Our target is the mitochondrial 10 kDa heat shock protein: IKFLPLFDRVLVERFTAETVTKGGIMLPEKSQGKVLQATVVAVGPGSVTQKGEIHPVSVKVGEKVLLPEYGGTKVILDDKDYFLFRDADILGKYVE

Our starting binder is an antibody Fv: VH: EVQLVESGGGLVQPGGSLRLSCAASGFSFRFSHSSWVRQAPGKGLEWVSLIFLFGSILYADSVKGRFIISRDNSKNTLYLQMNSLRAEDTAVYYCARSYRVEYFDVWGQGTTVTVSS VL: DIQLTQSPSFLSASVGDRVTITCRASQGIGIYLAWYQQKPGKAPKLLIYGASNLQSGVPSRFSGSGSGTEFKLTISSLQPEDFATYYCQQFFGSYSLTFGQGTRLEIK

Co-folded model of the target and the binder:
Amino acid sequence: IKFLPLFDRVLVERFTAETVTKGGIMLPEKSQGKVLQATVVAVGPGSVTQKGEIHPVSVKVGEKVLLPEYGGTKVILDDKDYFLFRDADILGKYVE
Amino acid sequence: EVQLVESGGGLVQPGGSLRLSCAASGFSFRFSHSSWVRQAPGKGLEWVSLIFLFGSILYADSVKGRFIISRDNSKNTLYLQMNSLRAEDTAVYYCARSYRVEYFDVWGQGTTVTVSS
Amino acid sequence: DIQLTQSPSFLSASVGDRVTITCRASQGIGIYLAWYQQKPGKAPKLLIYGASNLQSGVPSRFSGSGSGTEFKLTISSLQPEDFATYYCQQFFGSYSLTFGQGTRLEIK
């Protein structure tokens, strides 16, 4: 089964959650916050302008992004969680 | 139970071509990210290429334009087509699985590629 | 590219010793660092992911710590089977998946 984001949608894989504090203390699962860093794993073709031109999404597969604290749609594929966001809702991408 | 088995290594002249294969068992490549990682004799590990679960591809700069990663989900096999080979491509080539994209959780045994005159 | 530099490059220690290997990143990578063990003639084996998470099947004497730019792998009581080369690895950079140069650990 394949999933292809439509229009300006971007599919991401959130980074692994922190389970231990800087001081070495285990965090309970319920107190672990949602990870806001993610890797782009699929992108849609972009939005279509009034003139019929494709406005591509602002990110590419492999890029690391910062997500908003709320929003996005969970997509489960083979028991793995992925998240779908609109391009405009992604807060930024990390650059080297 | 989860295994990766590489094959196709050998001796090849500079400028030549070689295709590596990696057969997976115990899991399906269509649900994971996959990579080739190489190690020159006596040297450290060097990432070569990654194919994401839906088919987008990244290459290391050192191989871009010469190597082609591909995947045949019906055969559960990952490939690396190596063209325009150079002496510095001499290495053991490992196939690796990334269930999570951040790290490699399963590795094959490697297949040796030697590029020399 | 995000460079990973391991120290030391070579380490000799006795069975029972506590051993620490350091990996430094050229830019902050959060906790997104993995550690691998590679024995001579064998493929690498994942030990630690996410800086401090022990992979299933790895002995508890291995532990990882750190965040940002400095990370450590610790073996609390060295065993003869721990003779190996250790690598750190990151994929926080967008197109930069890199390994450290390796640390070779030998038993005295």
């Amino acid at each position: 089964i394949k999933f292809l984001p439509l229009f300006d949608r971007v599919l991401v894989e959130r980074f692994t959650a922190e389970t231990v504090t800087k001081g070495g203390i285990m965090l309970p699962e319920k107190s672990q916050g949602k990870v806001l860093q993610a890797t782009v794993v699929a992108v849609g073709p972009g939005s279509v302008t009034q003139k019929g031109e494709i406005h591509p999404v602002s990110v590419k597969v492999g890029e690391k992004v910062l997500l908003p604290e709320y929003g996005g749609t969970k997509v489960i594929l083979d028991d793995k969680d992925y998240f779908l966001f609109r391009d405009a809702d992604i807060l930024g991408k990390y650059v080297e | 139970e989860v295994q990766l088995v590489e094959s196709g290594g050998g001796l090849v002249q500079p400028g030549g071509s070689l295709r590596l294969s990696c057969a997976a068992s115990g899991f399906s490549f269509r649900f994971s990210h996959s990579s080739w990682v190489r190690q020159a004799p006596g040297k450290g590990l060097e990432w070569v290429s990654l194919i994401f679960l839906f088919g987008s591809i990244l290459y290391a700069d050192s191989v871009k334009g010469r190597f082609i990663i591909s995947r045949d989900n019906s055969k559960n096999t990952l490939y690396l087509q190596m063209n325009s080979l150079r002496a510095e491509d001499t290495a053991v080539y490992y196939c690796a699985r990334s269930y999570r994209v951040e790290y490699f959780d399963v590795w094959g045994q490697g297949t040796t590629v030697t590029v020399s005159s | 590219d995000i460079q990973l530099t391991q120290s030391p490059s070579f380490l000799s220690a006795s069975v029972g010793d506590r051993v620490t290997i350091t990996c430094r990143a050229s830019q902050g990578i959060g906790i997104y660092l993995a550690w691998y063990q590679q024995k001579p003639g064998k493929a690498p084996k994942l030990l630690i992911y996410g800086a401090s998470n022990l992979q299933s099947g790895v002995p508890s004497r291995f532990s990882g710590s750190g965040s940002g730019t400095e990370f450590k792998l610790t073996i609390s009581s060295l065993q003869p089977e721990d003779f190996a080369t250790y690598y750190c690895q990151q994929f926080f950079g967008s197109y930069s998946l890199t390994f450290g140069q390796g640390t070779r650990l030998e038993i005295k």

The site is mostly strands, with some flanking loops. It offers hydrophobic side chains such as Phe3, Phe15, Val61 and Leu77, alongside charged ones such as Glu13, Glu18, Glu63 and Lys80. Binder residues are marked HC or LC, for heavy or light chain, and numbered sequentially along each; unmarked residues belong to the target. All the structures and binding outcomes we discuss come from computation, not experiment.

We begin with HC Ser56 to Asn and HC Tyr103 to Arg, and the variant ranks far worse than the start. The serine lay against Val61, while the tyrosine only grazed Thr16. No reliable pose emerges, and those modest contacts do not explain the drop.

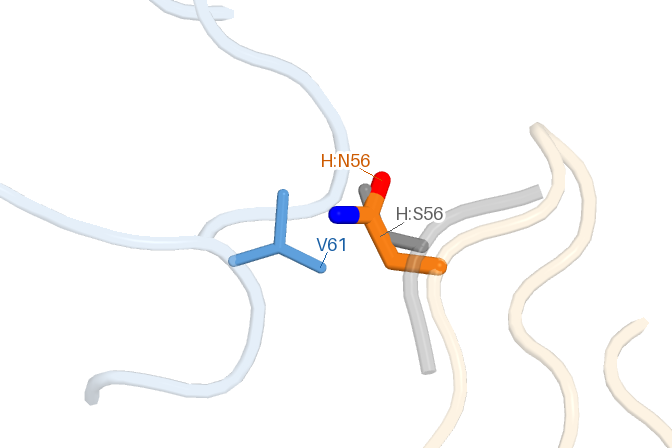
HC Ser56 to Asn beside Val61, with the old side chain gray, the new one orange and target residues blue. The close-ups each come from a single predicted structure, whose polar contacts are dashed; the text follows the consensus of the predictions, so the two can differ.

Next come HC His33 to Gln and HC Glu102 to Gly. The modelled interface deteriorates sharply, leaving no dependable pose. The histidine hydrogen-bonded to Glu13 and touched Val41; the glutamate lay against Phe15 and bonded to Thr16. Glutamine changes the donor geometry and glycine removes a side chain, so either could be responsible.

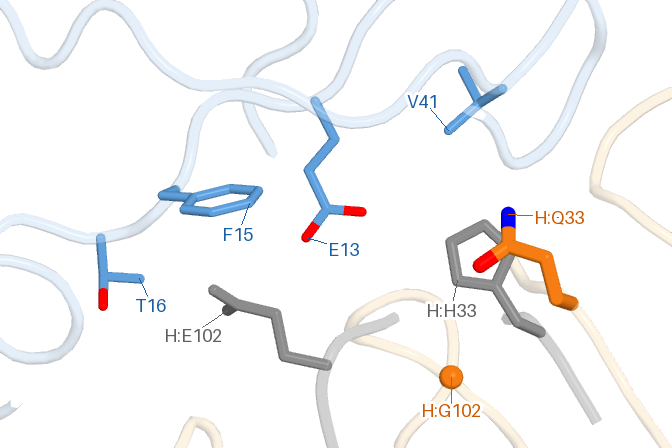
HC His33 to Gln and HC Glu102 to Gly, with Glu13, Phe15, Thr16 and Val41.

With HC Phe52 to Val and HC Phe54 to Leu, the variant is far inferior by the score. The first ring covered Val41, Val61 and Gly62, and the second Lys2, Phe3, Leu11 and Leu77. The new pose is uncertain, but smaller aliphatic groups may leave this broad patch underfilled.

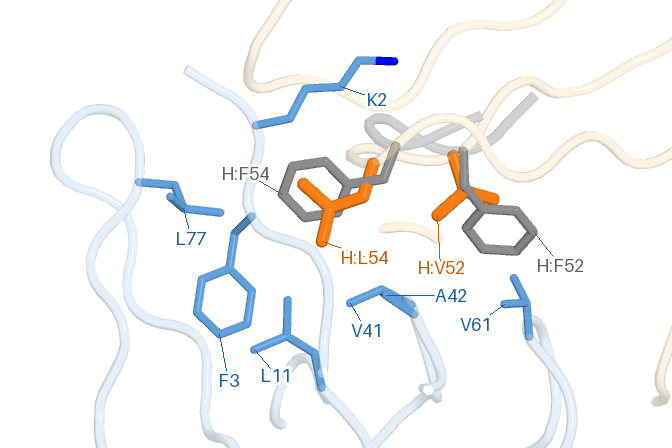
HC Phe52 to Val and HC Phe54 to Leu among Lys2, Phe3, Leu11, Val41, Val61 and Leu77.

HC Phe31 to Asn with HC Phe54 to Gly ranks much worse, with no trustworthy pose. One ring rested on Asp78 and the other on the patch around Phe3 and Leu77. Lost aromatic surface is a plausible cause, though we cannot apportion it.

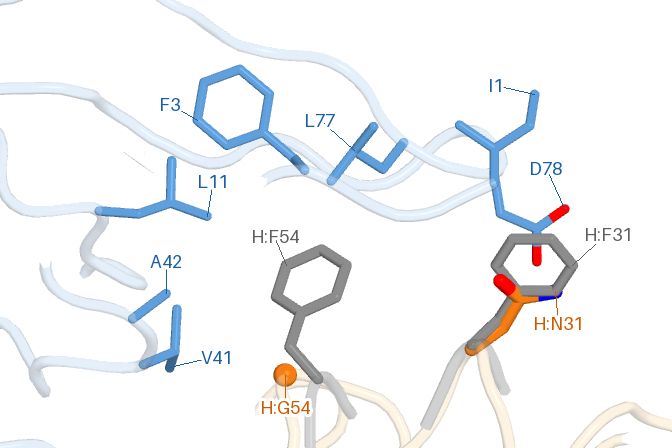
HC Phe31 to Asn and HC Phe54 to Gly, overlaid on the earlier pose near Phe3, Leu77 and Asp78.

Now we combine HC Ser56 to Asn, HC Arg100 to Tyr, HC Tyr103 to Arg and LC Ser94 to Asn. The modelled interface improves, and all four carry forward in the running best. HC Arg100 bonded to Thr16 and the Arg14 backbone; the tyrosine spreads across Glu13, Thr16, Glu18 and Lys80 and bonds to Glu18. HC Arg103 bonds to the Thr16 backbone, while HC Glu102 loses its bonds to that residue. HC Asn56 stays on Val61, and LC Asn94 stays on Glu63 but lacks the serine's bonds to Tyr94 and Glu96.

Two of these replacements made up our first variant, so context matters. A ring that both packs and hydrogen-bonds is an attractive explanation, but HC Tyr100 has not been tested alone.

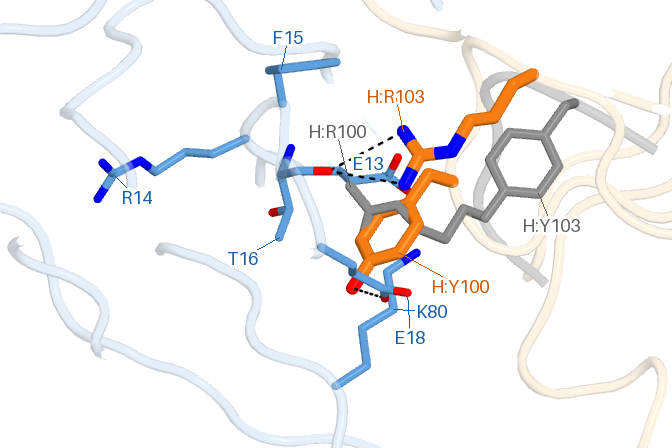
HC Arg100 to Tyr and HC Tyr103 to Arg, with Glu13, Arg14, Thr16, Glu18 and Lys80.

HC Arg30 to Ser with LC Asn94 to Leu ranks better, and both are kept. HC position 30 has no lasting target contact either way. The leucine shifts the packing from Glu63 to Gly62, and LC Phe92 gains a backbone bond to Lys64, which may help.

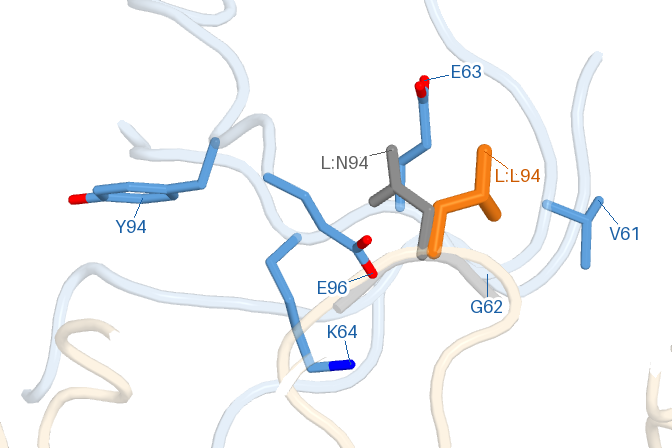
LC Asn94 to Leu near Gly62, Glu63 and Lys64.

We then try HC Tyr100 to Arg, HC Val101 to Leu, HC Arg103 to Leu and LC Leu94 to Phe. The result is greatly inferior by the score and cannot be placed reliably. In the running best, HC Tyr100 meets Lys80, HC Val101 grips Glu13 and Thr39, HC Arg103 brushes Thr16, and LC Leu94 touches Gly62. Crowding from the longer leucine or the new ring is possible, but unproven.

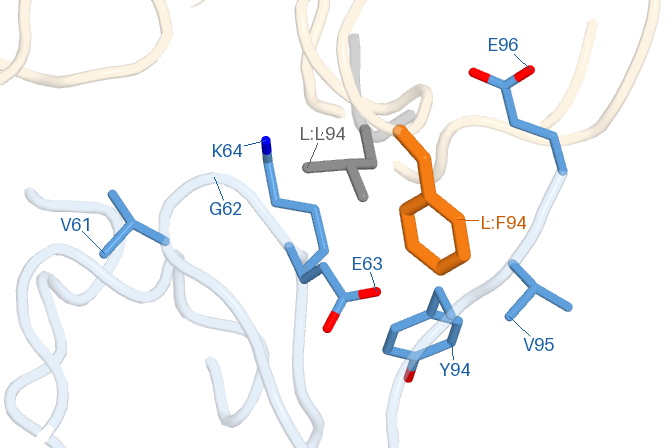
LC Leu94 to Phe, overlaid on the earlier pose near Gly62, Glu63 and Tyr94.

For HC Asn56 to Gly, HC Ile57 to Thr, HC Tyr100 to Ser and LC Tyr95 to Phe, the modelled interface deteriorates heavily. The glycine scarcely reaches Val61. The serine bonds to Glu13 instead of packing on Lys80, and HC Tyr99 loses its backbone bond to that lysine. HC position 57 stays off the target, and LC position 95 trades a faint touch on Lys60 for one on Glu96. The new bonding apparently cannot offset the losses.

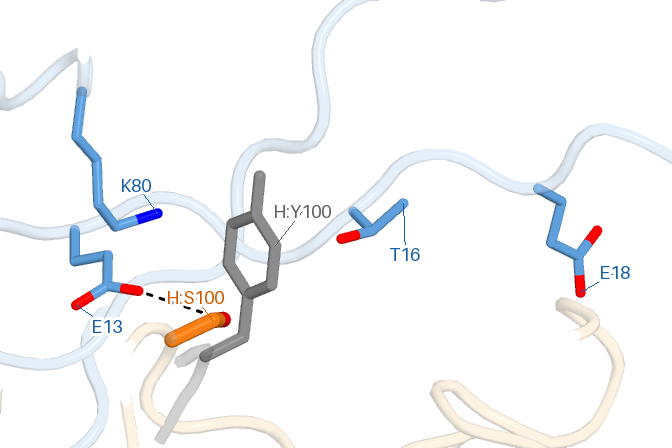
HC Tyr100 to Ser, with Glu13, Thr16, Glu18 and Lys80.

HC Tyr100 to Ile with LC Asn53 to Asp ranks far worse, and the pose is unresolved. Isoleucine lacks the flat ring that met Lys80, while aspartate brings charge where asparagine just skimmed Ala17. Either could contribute.

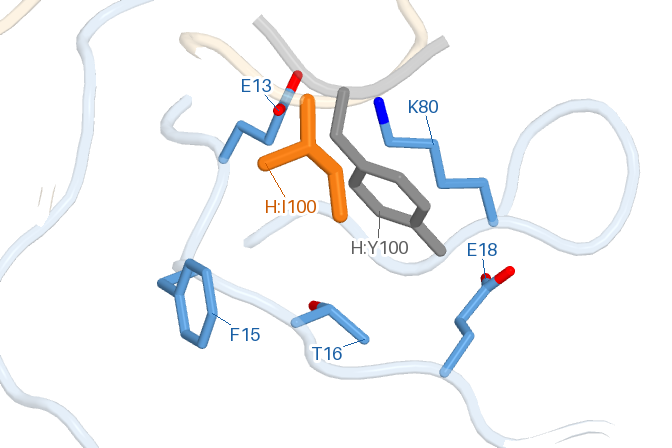
HC Tyr100 to Ile, overlaid on the earlier pose near Thr16, Glu18 and Lys80.

LC Gln27 to Asn with LC Leu94 to Ser is superior by the score and becomes the running best. The shorter amide gives up its contact with Glu96. The restored serine moves from Gly62 to Glu63 and bonds to the Tyr94 backbone. LC Tyr95 also bonds to Glu63 and LC Ser56 meets Met26, though LC Phe92 loses its Lys64 bond. The polar network may help, but leucine also featured in a gain, so no simple rule follows.

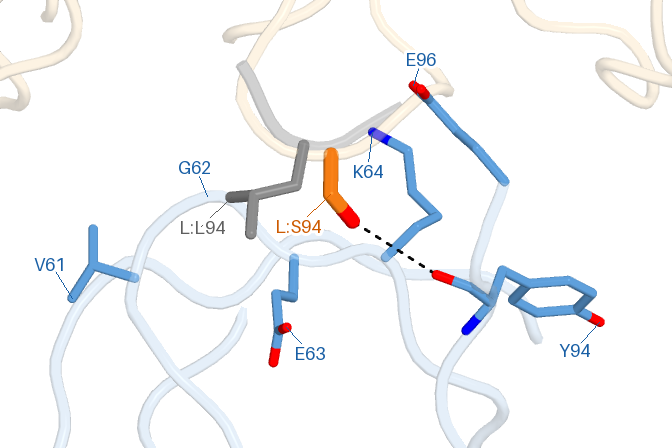
LC Leu94 to Ser, with Gly62, Glu63, Lys64 and Tyr94.

With HC Leu53 to Ser and HC Asn56 to Arg, the modelled interface deteriorates severely, and no convincing pose remains. The leucine rested on Tyr82 and the asparagine on Val61. Losing nonpolar surface, or putting a long cation near Lys60, could be costly.

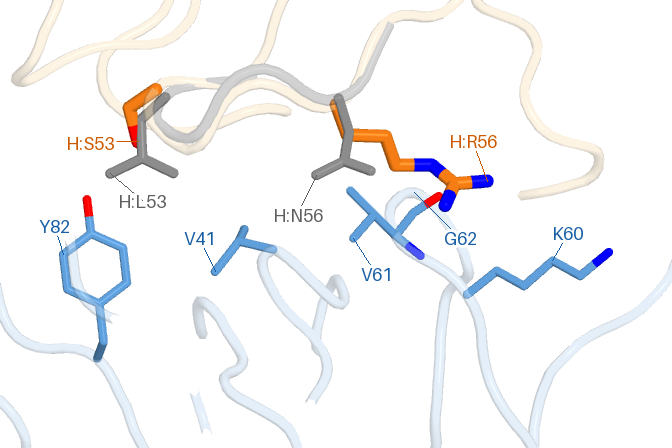
HC Leu53 to Ser and HC Asn56 to Arg, overlaid on the earlier pose near Lys60, Val61 and Tyr82.

LC Asn53 to Phe with LC Ser94 to Arg ranks about level, so the running best stands. The ring settles on Phe15 and Ala17, which asparagine only brushed. Arginine spans Lys60, Gly62 and Glu63, bonding to the Val61 backbone rather than that of Tyr94. Meanwhile, the LC Tyr95 bond to Glu63 and the Met26 contact disappear. Gains and losses seem to cancel.

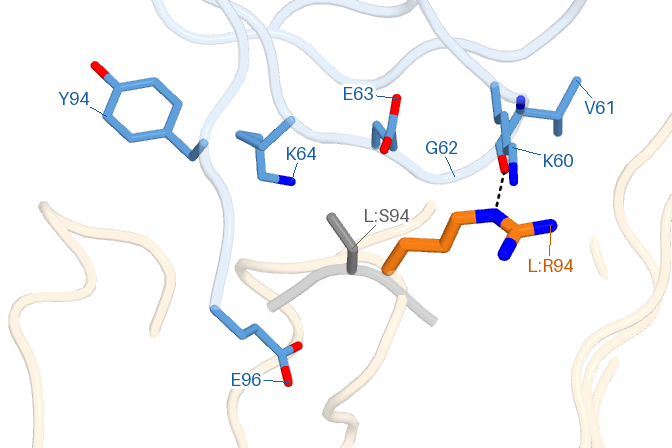
LC Ser94 to Arg, with Lys60, Val61, Gly62, Glu63 and Tyr94.

HC Phe31 to Ser with HC Tyr100 to Ser is much inferior by the score, without a credible pose. The phenylalanine covered Ile1 and Asp78; the tyrosine covered Thr16, Glu18 and Lys80 and bonded to Glu18. Serines are probably too short to stand in for these rings.

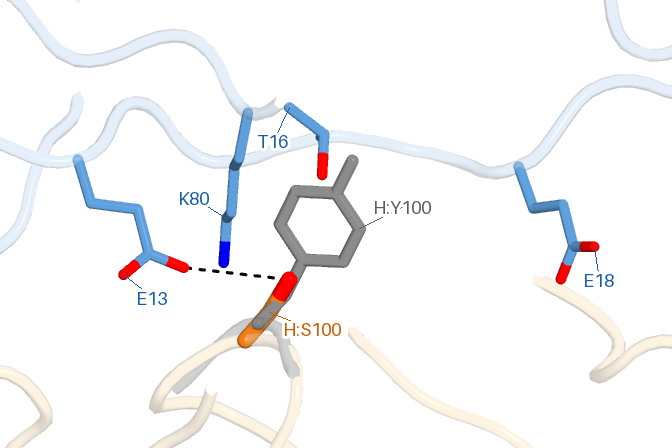
HC Tyr100 to Ser beside Glu13, Thr16, Glu18 and Lys80.

Take HC Leu53 to Phe, HC Asn56 to Phe, LC Gly50 to Trp and LC Ser56 to Trp. This variant ranks far worse and finds no reliable placement. The old residues met Tyr82, Val61, Phe15 (faintly) and Met26, respectively. Four added aromatics may overcrowd the interface.

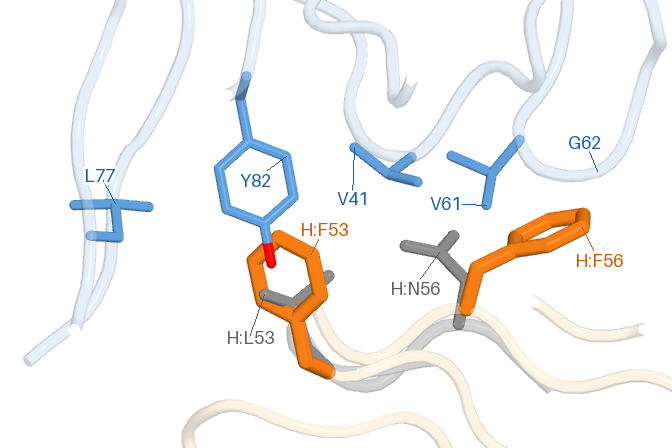
HC Leu53 to Phe and HC Asn56 to Phe, overlaid on the earlier pose near Val61 and Tyr82.

Under HC Arg103 to Tyr and LC Phe92 to Arg, the modelled interface deteriorates greatly. The tyrosine loses the Thr16 backbone bond, and the new arginine exchanges packing on Gln37 and Tyr94 for a bond to the Val95 backbone. HC Tyr100 lets go of Glu18, and HC Tyr99 of Asp78. Fresh bonds elsewhere, to Thr39 and Gln37, apparently do not compensate.

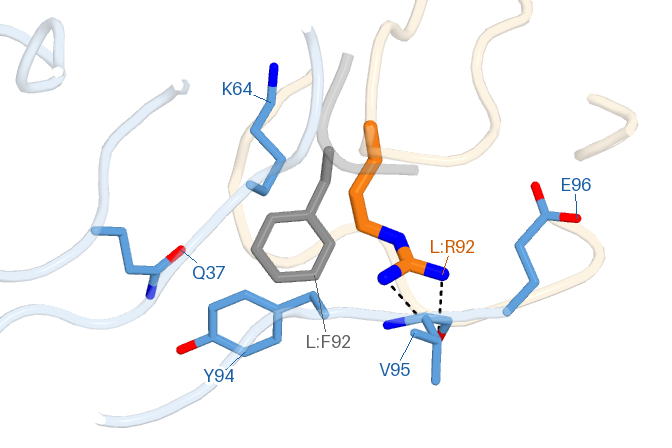
LC Phe92 to Arg, with Gln37, Tyr94 and Val95.

The best design overall therefore carries HC Ser30, HC Asn56, HC Tyr100, HC Arg103 and LC Asn27. It ranks far better than the start, with moderate confidence in its predicted interface: VH: EVQLVESGGGLVQPGGSLRLSCAASGFSFSFSHSSWVRQAPGKGLEWVSLIFLFGNILYADSVKGRFIISRDNSKNTLYLQMNSLRAEDTAVYYCARSYYVERFDVWGQGTTVTVSS VL: DIQLTQSPSFLSASVGDRVTITCRASNGIGIYLAWYQQKPGKAPKLLIYGASNLQSGVPSRFSGSGSGTEFKLTISSLQPEDFATYYCQQFFGSYSLTFGQGTRLEIK

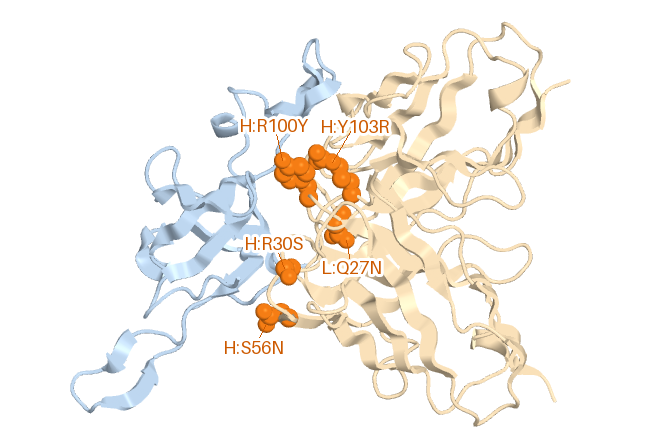
The final complex, target pale blue and binder pale orange, with side chains that differ from the start as orange spheres.

So what does this target want? Remembering that every replacement was tested in company, the predictions favor aromatic rings at HC 31, 52 and 54, over Asp78, Val61 and the Phe3 patch, with HC Leu53 against Tyr82. They favor HC Tyr100 across Glu18 and Lys80, backed by HC Tyr99 on Lys80 and HC Arg103 at Thr16, while HC His33 and HC Val101 hold Glu13. HC 56 appears to suit a compact polar residue. LC Phe92 covers Gln37 and Tyr94, and LC Tyr95 bonds to Glu63; LC 94 is more permissive, with serine in the best design.

The predictions argue against shrinking the established rings, adding bulk wholesale, or trading broad packing for an isolated hydrogen bond.